# Side-chain requirements of a minibinder against a MIP18 family-like domain

The target was a eukaryotic MIP18 family-like domain-containing protein, with the sequence: MTLQNENPTVYETSTSTRVPRAHEEDESMPDAFDAEEIFDLIRNINDPEHPLTLEQLNVTQLRLISVDDDQSSITVRFTPTIPHCSMATLIGLCIRVRLLRSLPPRFKVTVMVTEGTHNSEAAVNKQLNDKERVAAALENNALSSVVNQCLSSAVVV

The starting design was a minibinder of 67 residues: RSLARRQHEERREVYAREAEIVLELIRIYRGRYSEAELERKEALAREAITLAKAGDLAGVRRVFRQI

Here is the predicted structure of the unmutated complex.
């Protein structure tokens, strides 16, 4: 793997983006998914090229997440660190897999590159939204191993 | 009316599924761990599955932090 951005900008991360709320432990109160919870699921995913998280690289941000629990719809945008990042599809795949494993199956999860931030935006978005192509890619042992490796720090503390 | 109960039941199922996936990942990456560490991590993941199915989501979170 060749590094395309050897000295990425590292951003300050929030230590208290999501505070546990009383309704999460009170079964009499609604507990819908929101953007803060989705961000907590994906912020610690490791970048494939750097020993840094997607939050540290500003690839994922809370403001790039839209959640409509009533419509069972989640949209996550992510911003590659450079416009020609060859790993953009892999990053989007990691986000998609993390969310599909951690959310009720009713959710339609859409993962897209932030508009205007990648040279191949349309192609990357098309690949990430092609469920048959995504499923076929994950059957590839080498690719799924890389995905699981990027996810291992987000899942297993 | 029962929206809250349905949402909490849904979360119980998600936590149980996530705990099962964590156990699978521990086994896939078992080469990273000593034998004693692997036994500890597997036991914690199995405990998380049990807690999630029993509805003790706070217990699941506590156990996950130890893995």
């Amino acid at each position: 793997m060749t590094l395309q951005n050897e000295n990425p900008t590292v951003y300050e991360t929030s230590t208290s983006t999501r505070v546990p709320r009383a309704h999460e432990e009170d079964e009499s109160m609604p507990d819908a998914f929101d953007a803060e919870e989705i961000f907590d699921l994906i912020r610690n995913i490791n970048d494939p090229e750097h020993p840094l998280t997607l939050e540290q690289l500003n690839v994922t941000q809370l403001r790039l997440i839209s959640v409509d629990d009533d419509q069972s719809s989640i949209t996550v945008r992510f911003t590659p660190t450079i416009p020609h990042c060859s790993m953009a599809t892999l990053i989007g795949l990691c986000i998609r897999v993390r969310l599909l494993r951690s959310l009720p199956p009713r959710f339609k999860v859409t993962v897209m590159v932030t508009e205007g931030t990648h040279n191949s935006e349309a192609a990357v978005n098309k690949q990430l939204n092609d469920k048959e192509r995504v499923a076929a890619a994950l059957e590839n042992n080498a690719l799924s191993s890389v995905v699981n490796q990027c996810l291992s720090s987000a899942v297993v503390v | 009316r029962s929206l809250a109960r349905r949402q909490h039941e849904e979360r119980r199922e998600v936590y149980a599924r996530e705990a099962e996936i964590v156990l699978e990942l521990i086994r896939i990456y078992r080469g990273r761990y000593s034998e004693a560490e692997l036994e500890r991590k597997e036991a914690l993941a199995r405990e998380a599955i049990t807690l999630a199915k029993a509805g003790d989501l706070a217990g699941v979170r506590r156990v996950f932090r130890q893995i």

All structures and outcomes described here were computed, so they are plausible predictions that no measurement has confirmed.

The site combined an acidic stretch of the target from E24 to E37, a more basic segment from R98 to R106, and the C-terminal helix and tail. The binder laid its long first helix across all three. Near the start of that helix, binder Q7, H8 and R11 met the acidic stretch. Binder E10, V14, E18 and I21 faced the basic segment, while V22, L25, Y29 and R32 lay along the target's C-terminal region.

## The middle of the first helix

The first variant, E18R, came out far ahead of the starting design in the prediction. The original glutamate had formed a salt bridge with target R98. Arginine instead paired with target E37, lay against L41, S102 and V157, and made a hydrogen bond to the backbone of S102. Elsewhere, binder Y33 and R61 gained contacts, and H8 exchanged its backbone hydrogen bonds for a bond to target E27. Arginine probably suited this position because it could carry a positive charge to E37 while its long stem packed along the way. E18R was carried forward.

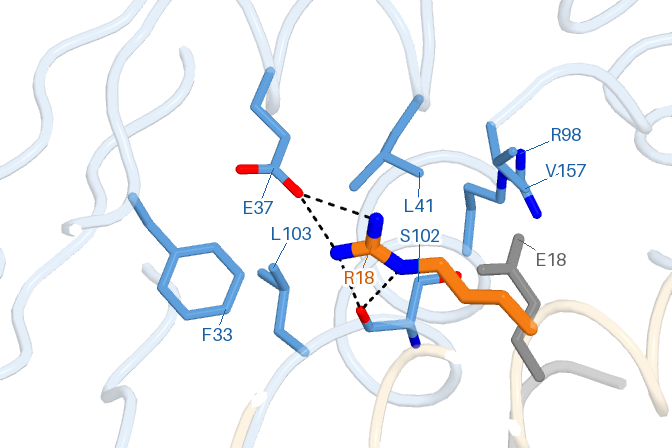
The E18R edit beside target E37, L41, R98, S102 and V157, with the old side chain in gray, the new one in orange and target residues in blue. Here and below, any dashes link polar atoms that lie close in one sampled model; some don't hold up in repeat predictions, and the text doesn't count them.

One turn further along, I21E came out level with the best design so far. Isoleucine had rested against target R101, and glutamate kept that contact while adding salt bridges to R98 and R101. The new charge pairs may only have repaid the cost of stripping water from the charged groups, as often happens with surface salt bridges. Isoleucine was retained.

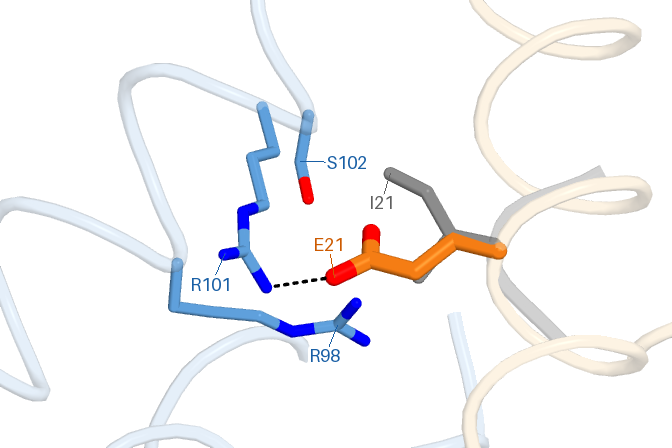
The I21E edit with target R98, R101 and S102.

L25M made no appreciable difference to the prediction. In the best design so far, this leucine touched target V155, whereas methionine lay against N148 and S152. Binder Y29 and Y33 also lost hydrogen bonds to the target backbone. One set of contacts seemed to have been traded for another of similar worth, and the edit was not kept.

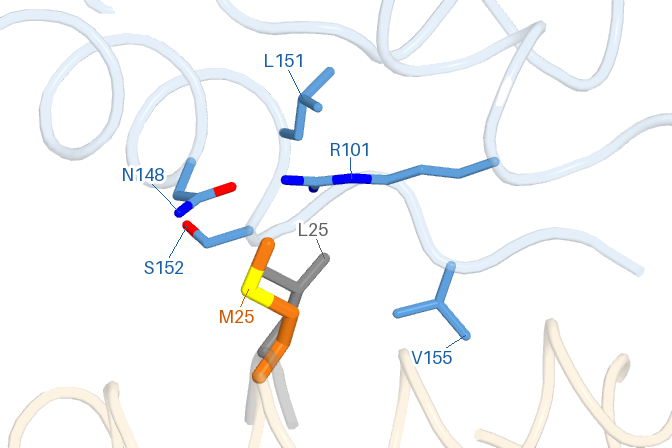
The L25M edit among target N148, L151, S152 and V155.

## Opposite the target's C-terminal helix

A variant combining I28L and Y29F was expected to be a stronger binder than the best design so far. Binder I28 had made no lasting contact, but leucine there reached target N148. At position 29, removing the tyrosine hydroxyl gave up hydrogen bonds to the backbone of target S145 and Q149, while the ring stayed against N148, Q149 and S152. Binder Y15 and F64 also gained packing against target V157 and V155, respectively. Added nonpolar contact may have outweighed the lost hydrogen bonds, although the gain could not be assigned to either edit alone. Both were carried forward.

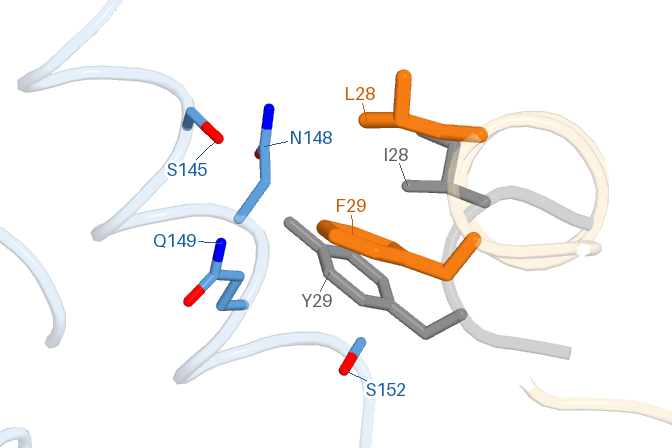
The I28L and Y29F edits beside target S145, N148, Q149 and S152.

## Around target D31 and E37

With R18Q, the design fell far behind in the prediction. Glutamine made a hydrogen bond to target S102 and still touched V157, but it lacked the salt bridge to E37 and the packing against L41. A shorter, neutral side chain apparently could not replace the reach and charge of arginine, which stayed in place.

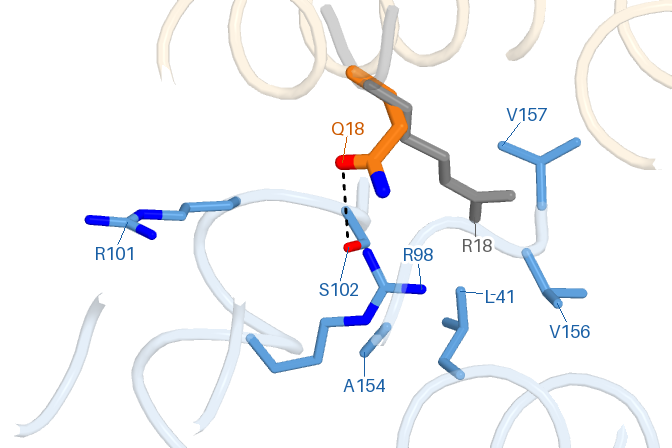
The R18Q edit with target L41, R98, S102 and V157.

The next variant, R11V, was expected to be a much weaker binder. Binder R11 had formed salt bridges with target D31 and E37, donated hydrogen bonds to the backbone of D31 and A32, and packed against D31 and F33. With valine, the binder could not be placed reliably on the target, so no new contacts could be described. A short hydrocarbon offers neither charge nor hydrogen bonds, which suggested that the arginine served as an anchor. The edit was discarded.

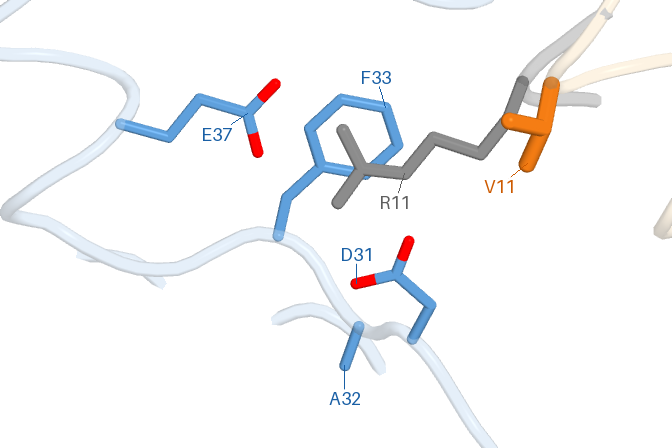
The R11V variant laid onto the earlier design's pose, with target D31, A32, F33 and E37.

Q7S and F29N, made together near opposite ends of the first helix, came out behind in the prediction. Serine preserved the glutamine's contact with target P30 and its hydrogen bond to the D31 backbone, but no longer packed against D31. Asparagine at position 29 touched only target S152, giving up N148 and Q149, and the packing recently gained by binder Y15, L28 and F64 disappeared. Both new side chains were smaller and probably covered less of the target, but their effects could not be separated. Neither was kept.

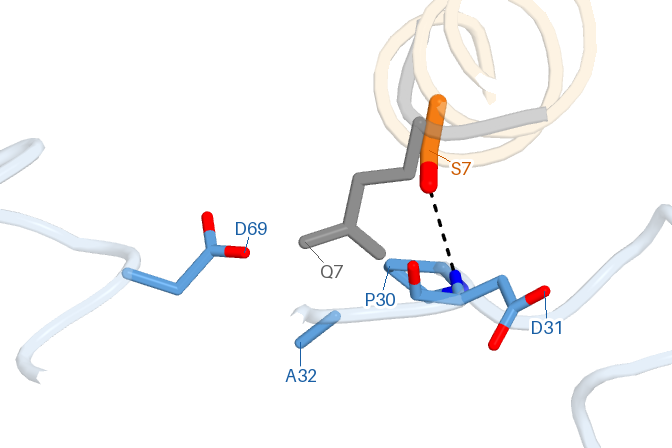
The Q7S edit near target P30, D31 and A32.

R11I left the design far behind in the prediction. As with valine, no dependable arrangement of the complex emerged. Isoleucine is somewhat larger, but it is equally unable to reproduce the arginine's polar bonds to target D31, A32 and E37. Hydrophobic bulk appeared to be no substitute for that network, and binder R11 remained.

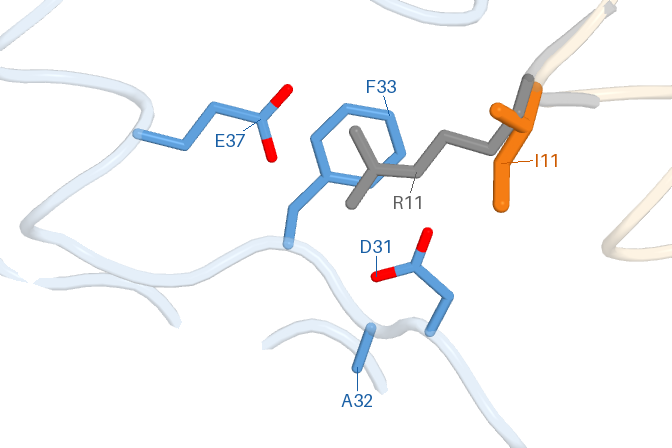
The R11I variant superimposed on the earlier design's pose, beside target D31, A32, F33 and E37.

A much weaker binder was expected from R18D. Aspartate formed a salt bridge with target R98, as the starting glutamate had, and a hydrogen bond with S102. The arginine's contacts with target E37, L41 and V157 were lost, along with packing by binder Y15, L28 and F64. Glutamate, glutamine and aspartate had now all fared much worse than arginine, implying that pairing with target R98 was worth less than reaching toward E37 and L41. Arginine was again retained.

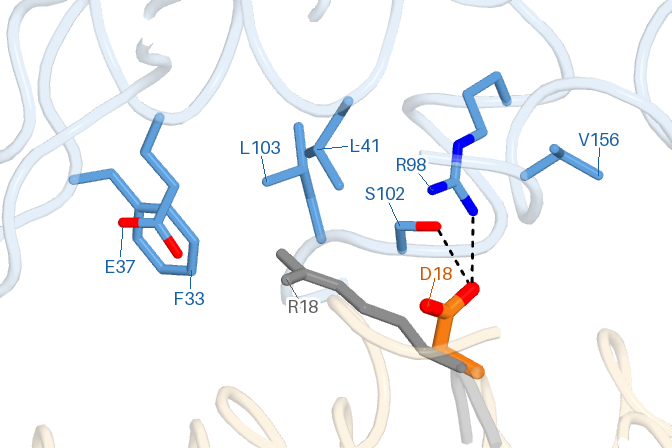
The R18D edit among target E37, L41, R98 and S102.

## Between target S152 and V156

F29L came out ahead of the best design so far in the prediction. Phenylalanine had lain against target N148, Q149 and S152, whereas leucine sat against S152 and V156, and the binder shifted on the target. In the new pose, binder L25 gained packing against target L151 and S152, and binder L3 reached target P30. Binder Y15 and R18 moved off target V157, and binder R32 lost its hydrogen bond to target S152. The more compact hydrophobic side chain may have let the helix seat more favorably, spreading the benefit beyond the edited position. The edit was carried forward.

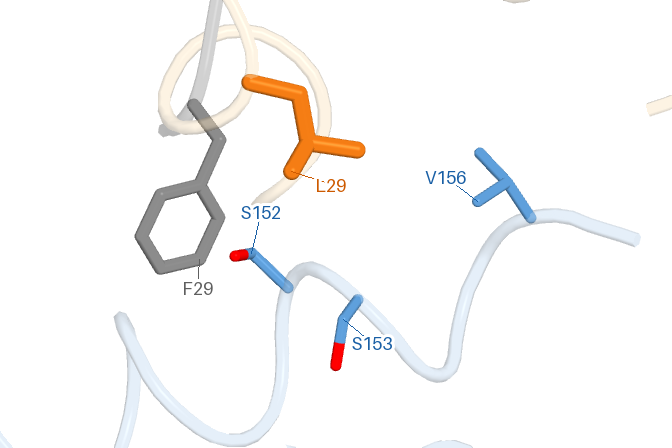
The F29L edit, with the old binder laid onto the new pose, beside target S152, S153 and V156.

## Along the acidic stretch and the basic segment

The prediction was essentially unchanged by Q7H. Histidine kept the glutamine's packing against target P30 and D31 and its hydrogen bond to the D31 backbone, and it also touched A32. The two polar side chains seemed to do much the same job, and glutamine stayed.

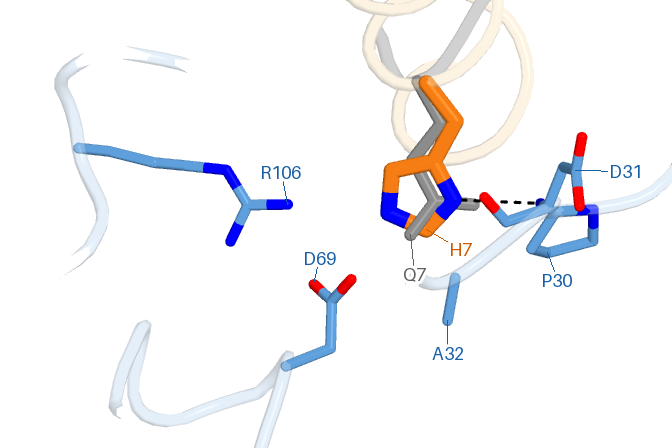
The Q7H edit with target P30, D31 and A32.

The variant carrying R17S and R65V came out neither ahead nor behind. Binder R17, in the first helix, had sat close to the like charge of target R101, and serine replaced that encounter with a hydrogen bond to the R101 backbone. In the third helix, binder R65 had no consistent partner, and valine only grazed target V157. Removing a repulsion might have been expected to help, and the contacts did not explain why the pair brought no gain. Neither edit was adopted.

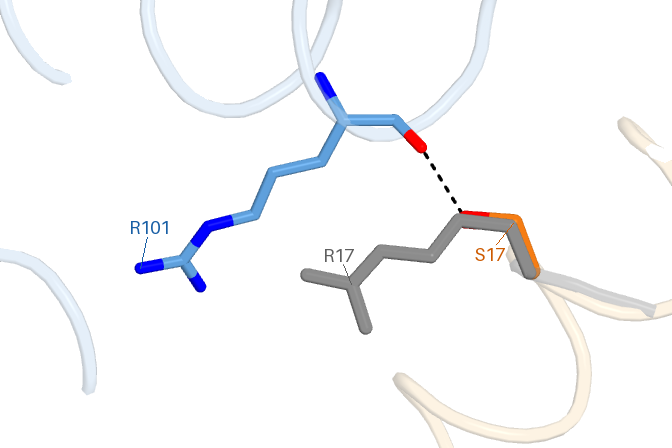
The R17S edit next to target R101.

R11V, tried this time in the design containing L29, came out far behind in the prediction. Valine removed the side chain that bridged target D31 and E37, bonded to the nearby backbone and rested on F33, and the binder's placement again became uncertain. The shifted pose appeared to depend on this arginine just as the earlier one had, and the edit was dropped.

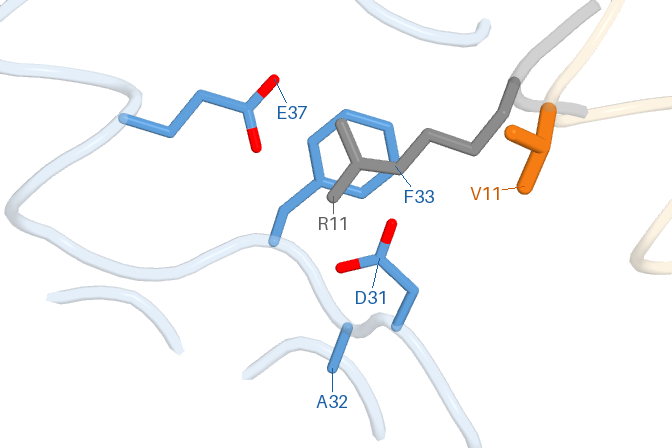
The R11V variant overlaid on the earlier design's pose, with target D31, A32, F33 and E37.

## The hydrophobic face of the first helix

The I26Y variant was expected to bind much more weakly than the best design so far. Isoleucine had only brushed target V155 and V156, and tyrosine found no stable contact. Binder L3 lost its packing against target P30, as did binder L25 against target S152. These modest changes did not account for the size of the setback, though the large ring may have disturbed how the helix sat. Isoleucine was kept.

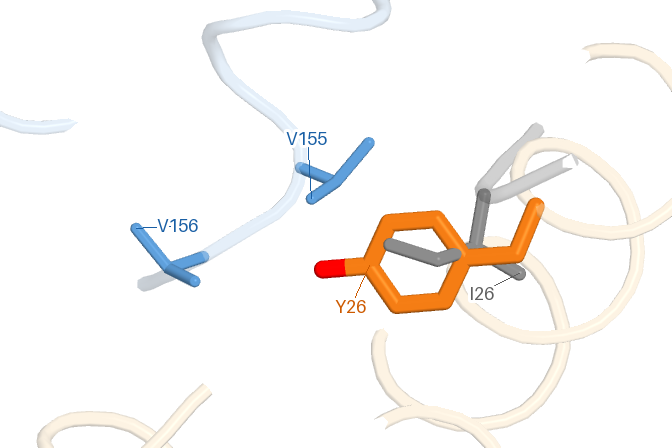
The I26Y edit near target V155 and V156.

Together, I21F and R61K put the design far behind in the prediction. Phenylalanine lay against target R98 as well as the isoleucine's partner, R101. In the third helix, binder R61 had packed against target E24, bonded to its backbone and formed a salt bridge with D31, whereas lysine made only a salt bridge with E24. Binder H8 and R17 gained hydrogen bonds to the target backbone, but L3, L28 and L29 each lost packing. Either the added bulk or the lost arginine could have been responsible, and both edits were set aside.

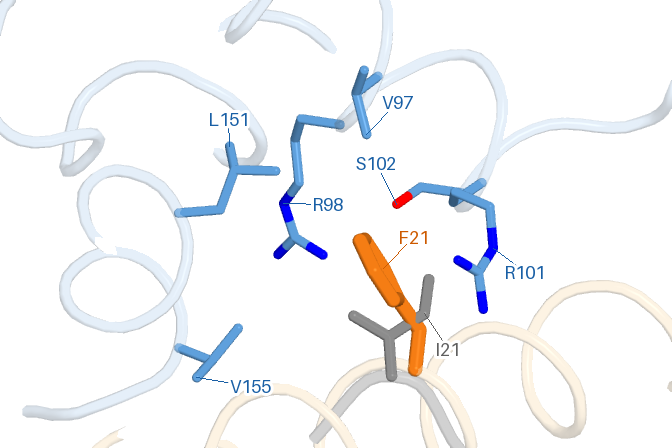
The I21F edit among target R98, R101, S102, L151 and V155.

L29M was expected to give a weaker binder. Methionine touched target V155 in place of the leucine's partners, S152 and V156. Although binder R32 gained contacts with target S152 and S153, binder L25 and L28 came away from S152, and binder Y33 from target V156. Hydrophobicity alone therefore seemed insufficient at position 29, where the branched shape of leucine probably supported the neighboring packing. Leucine was retained.

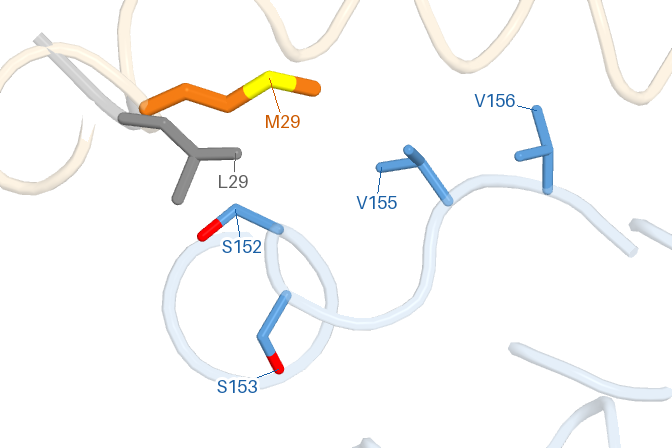
The L29M edit with target S152, S153, V155 and V156.

The L25V variant came out far behind in the prediction. In the shifted pose, leucine had spanned target N148, L151, S152 and V155, but valine reached only V155. Binder L29 and Y33 also lost contact with target V156. Since methionine had been tolerated here in an earlier design, insufficient length was a likely cause, perhaps compounded by valine's lower preference for helices. The edit was not kept.

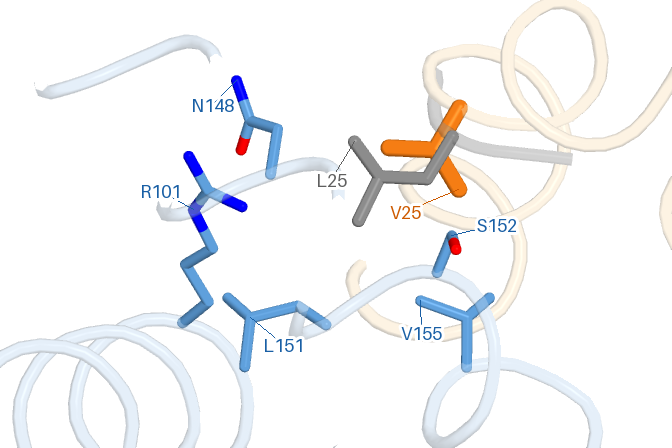
The L25V edit beside target N148, L151, S152 and V155.

## The interface as a whole

The best design overall was the one produced by F29L, which differed from the start by E18R, I28L and Y29L. It came out far ahead of the starting design in the prediction, and its interface was modelled with confidence.

Its sequence was: RSLARRQHEERREVYARRAEIVLELIRLLRGRYSEAELERKEALAREAITLAKAGDLAGVRRVFRQI

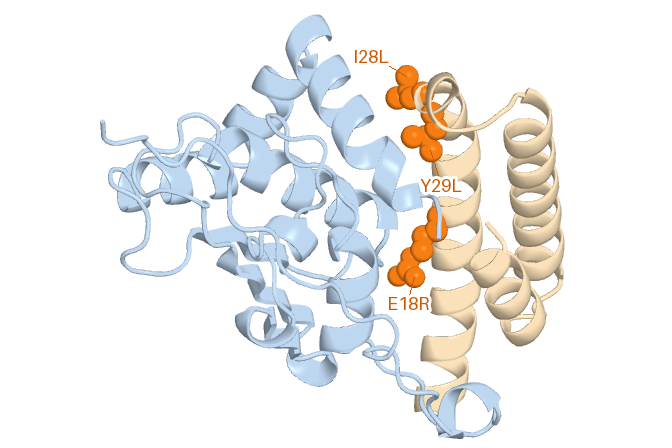
The whole final complex, with the target in pale blue, the binder in pale orange and the side chains that differ from the start as orange spheres.

Against this target, the predictions favored a helix held by charge along its first half and by close hydrophobic packing along its second. Arginine was preferred at binder position 11, where it engaged target D31, E37 and the loop backbone, and at position 18, where it reached target E37, L41 and S102. Against the target's C-terminal helix and tail, the favored pattern was a nonpolar side chain with the reach of leucine at binder position 25, and leucine over phenylalanine or methionine at 29. Leucine at 28 joined this patch, although its contribution was never isolated. Histidine at 7, glutamate at 21 and the pairing of serine at 17 with valine at 65 were tolerated, but their added contacts brought no predicted gain.

The predictions argued against valine or isoleucine at binder position 11, acidic residues or glutamine at 18, valine at 25 and tyrosine at 26. They also disfavored Q7S with F29N, and I21F with R61K, each judged only as a pair.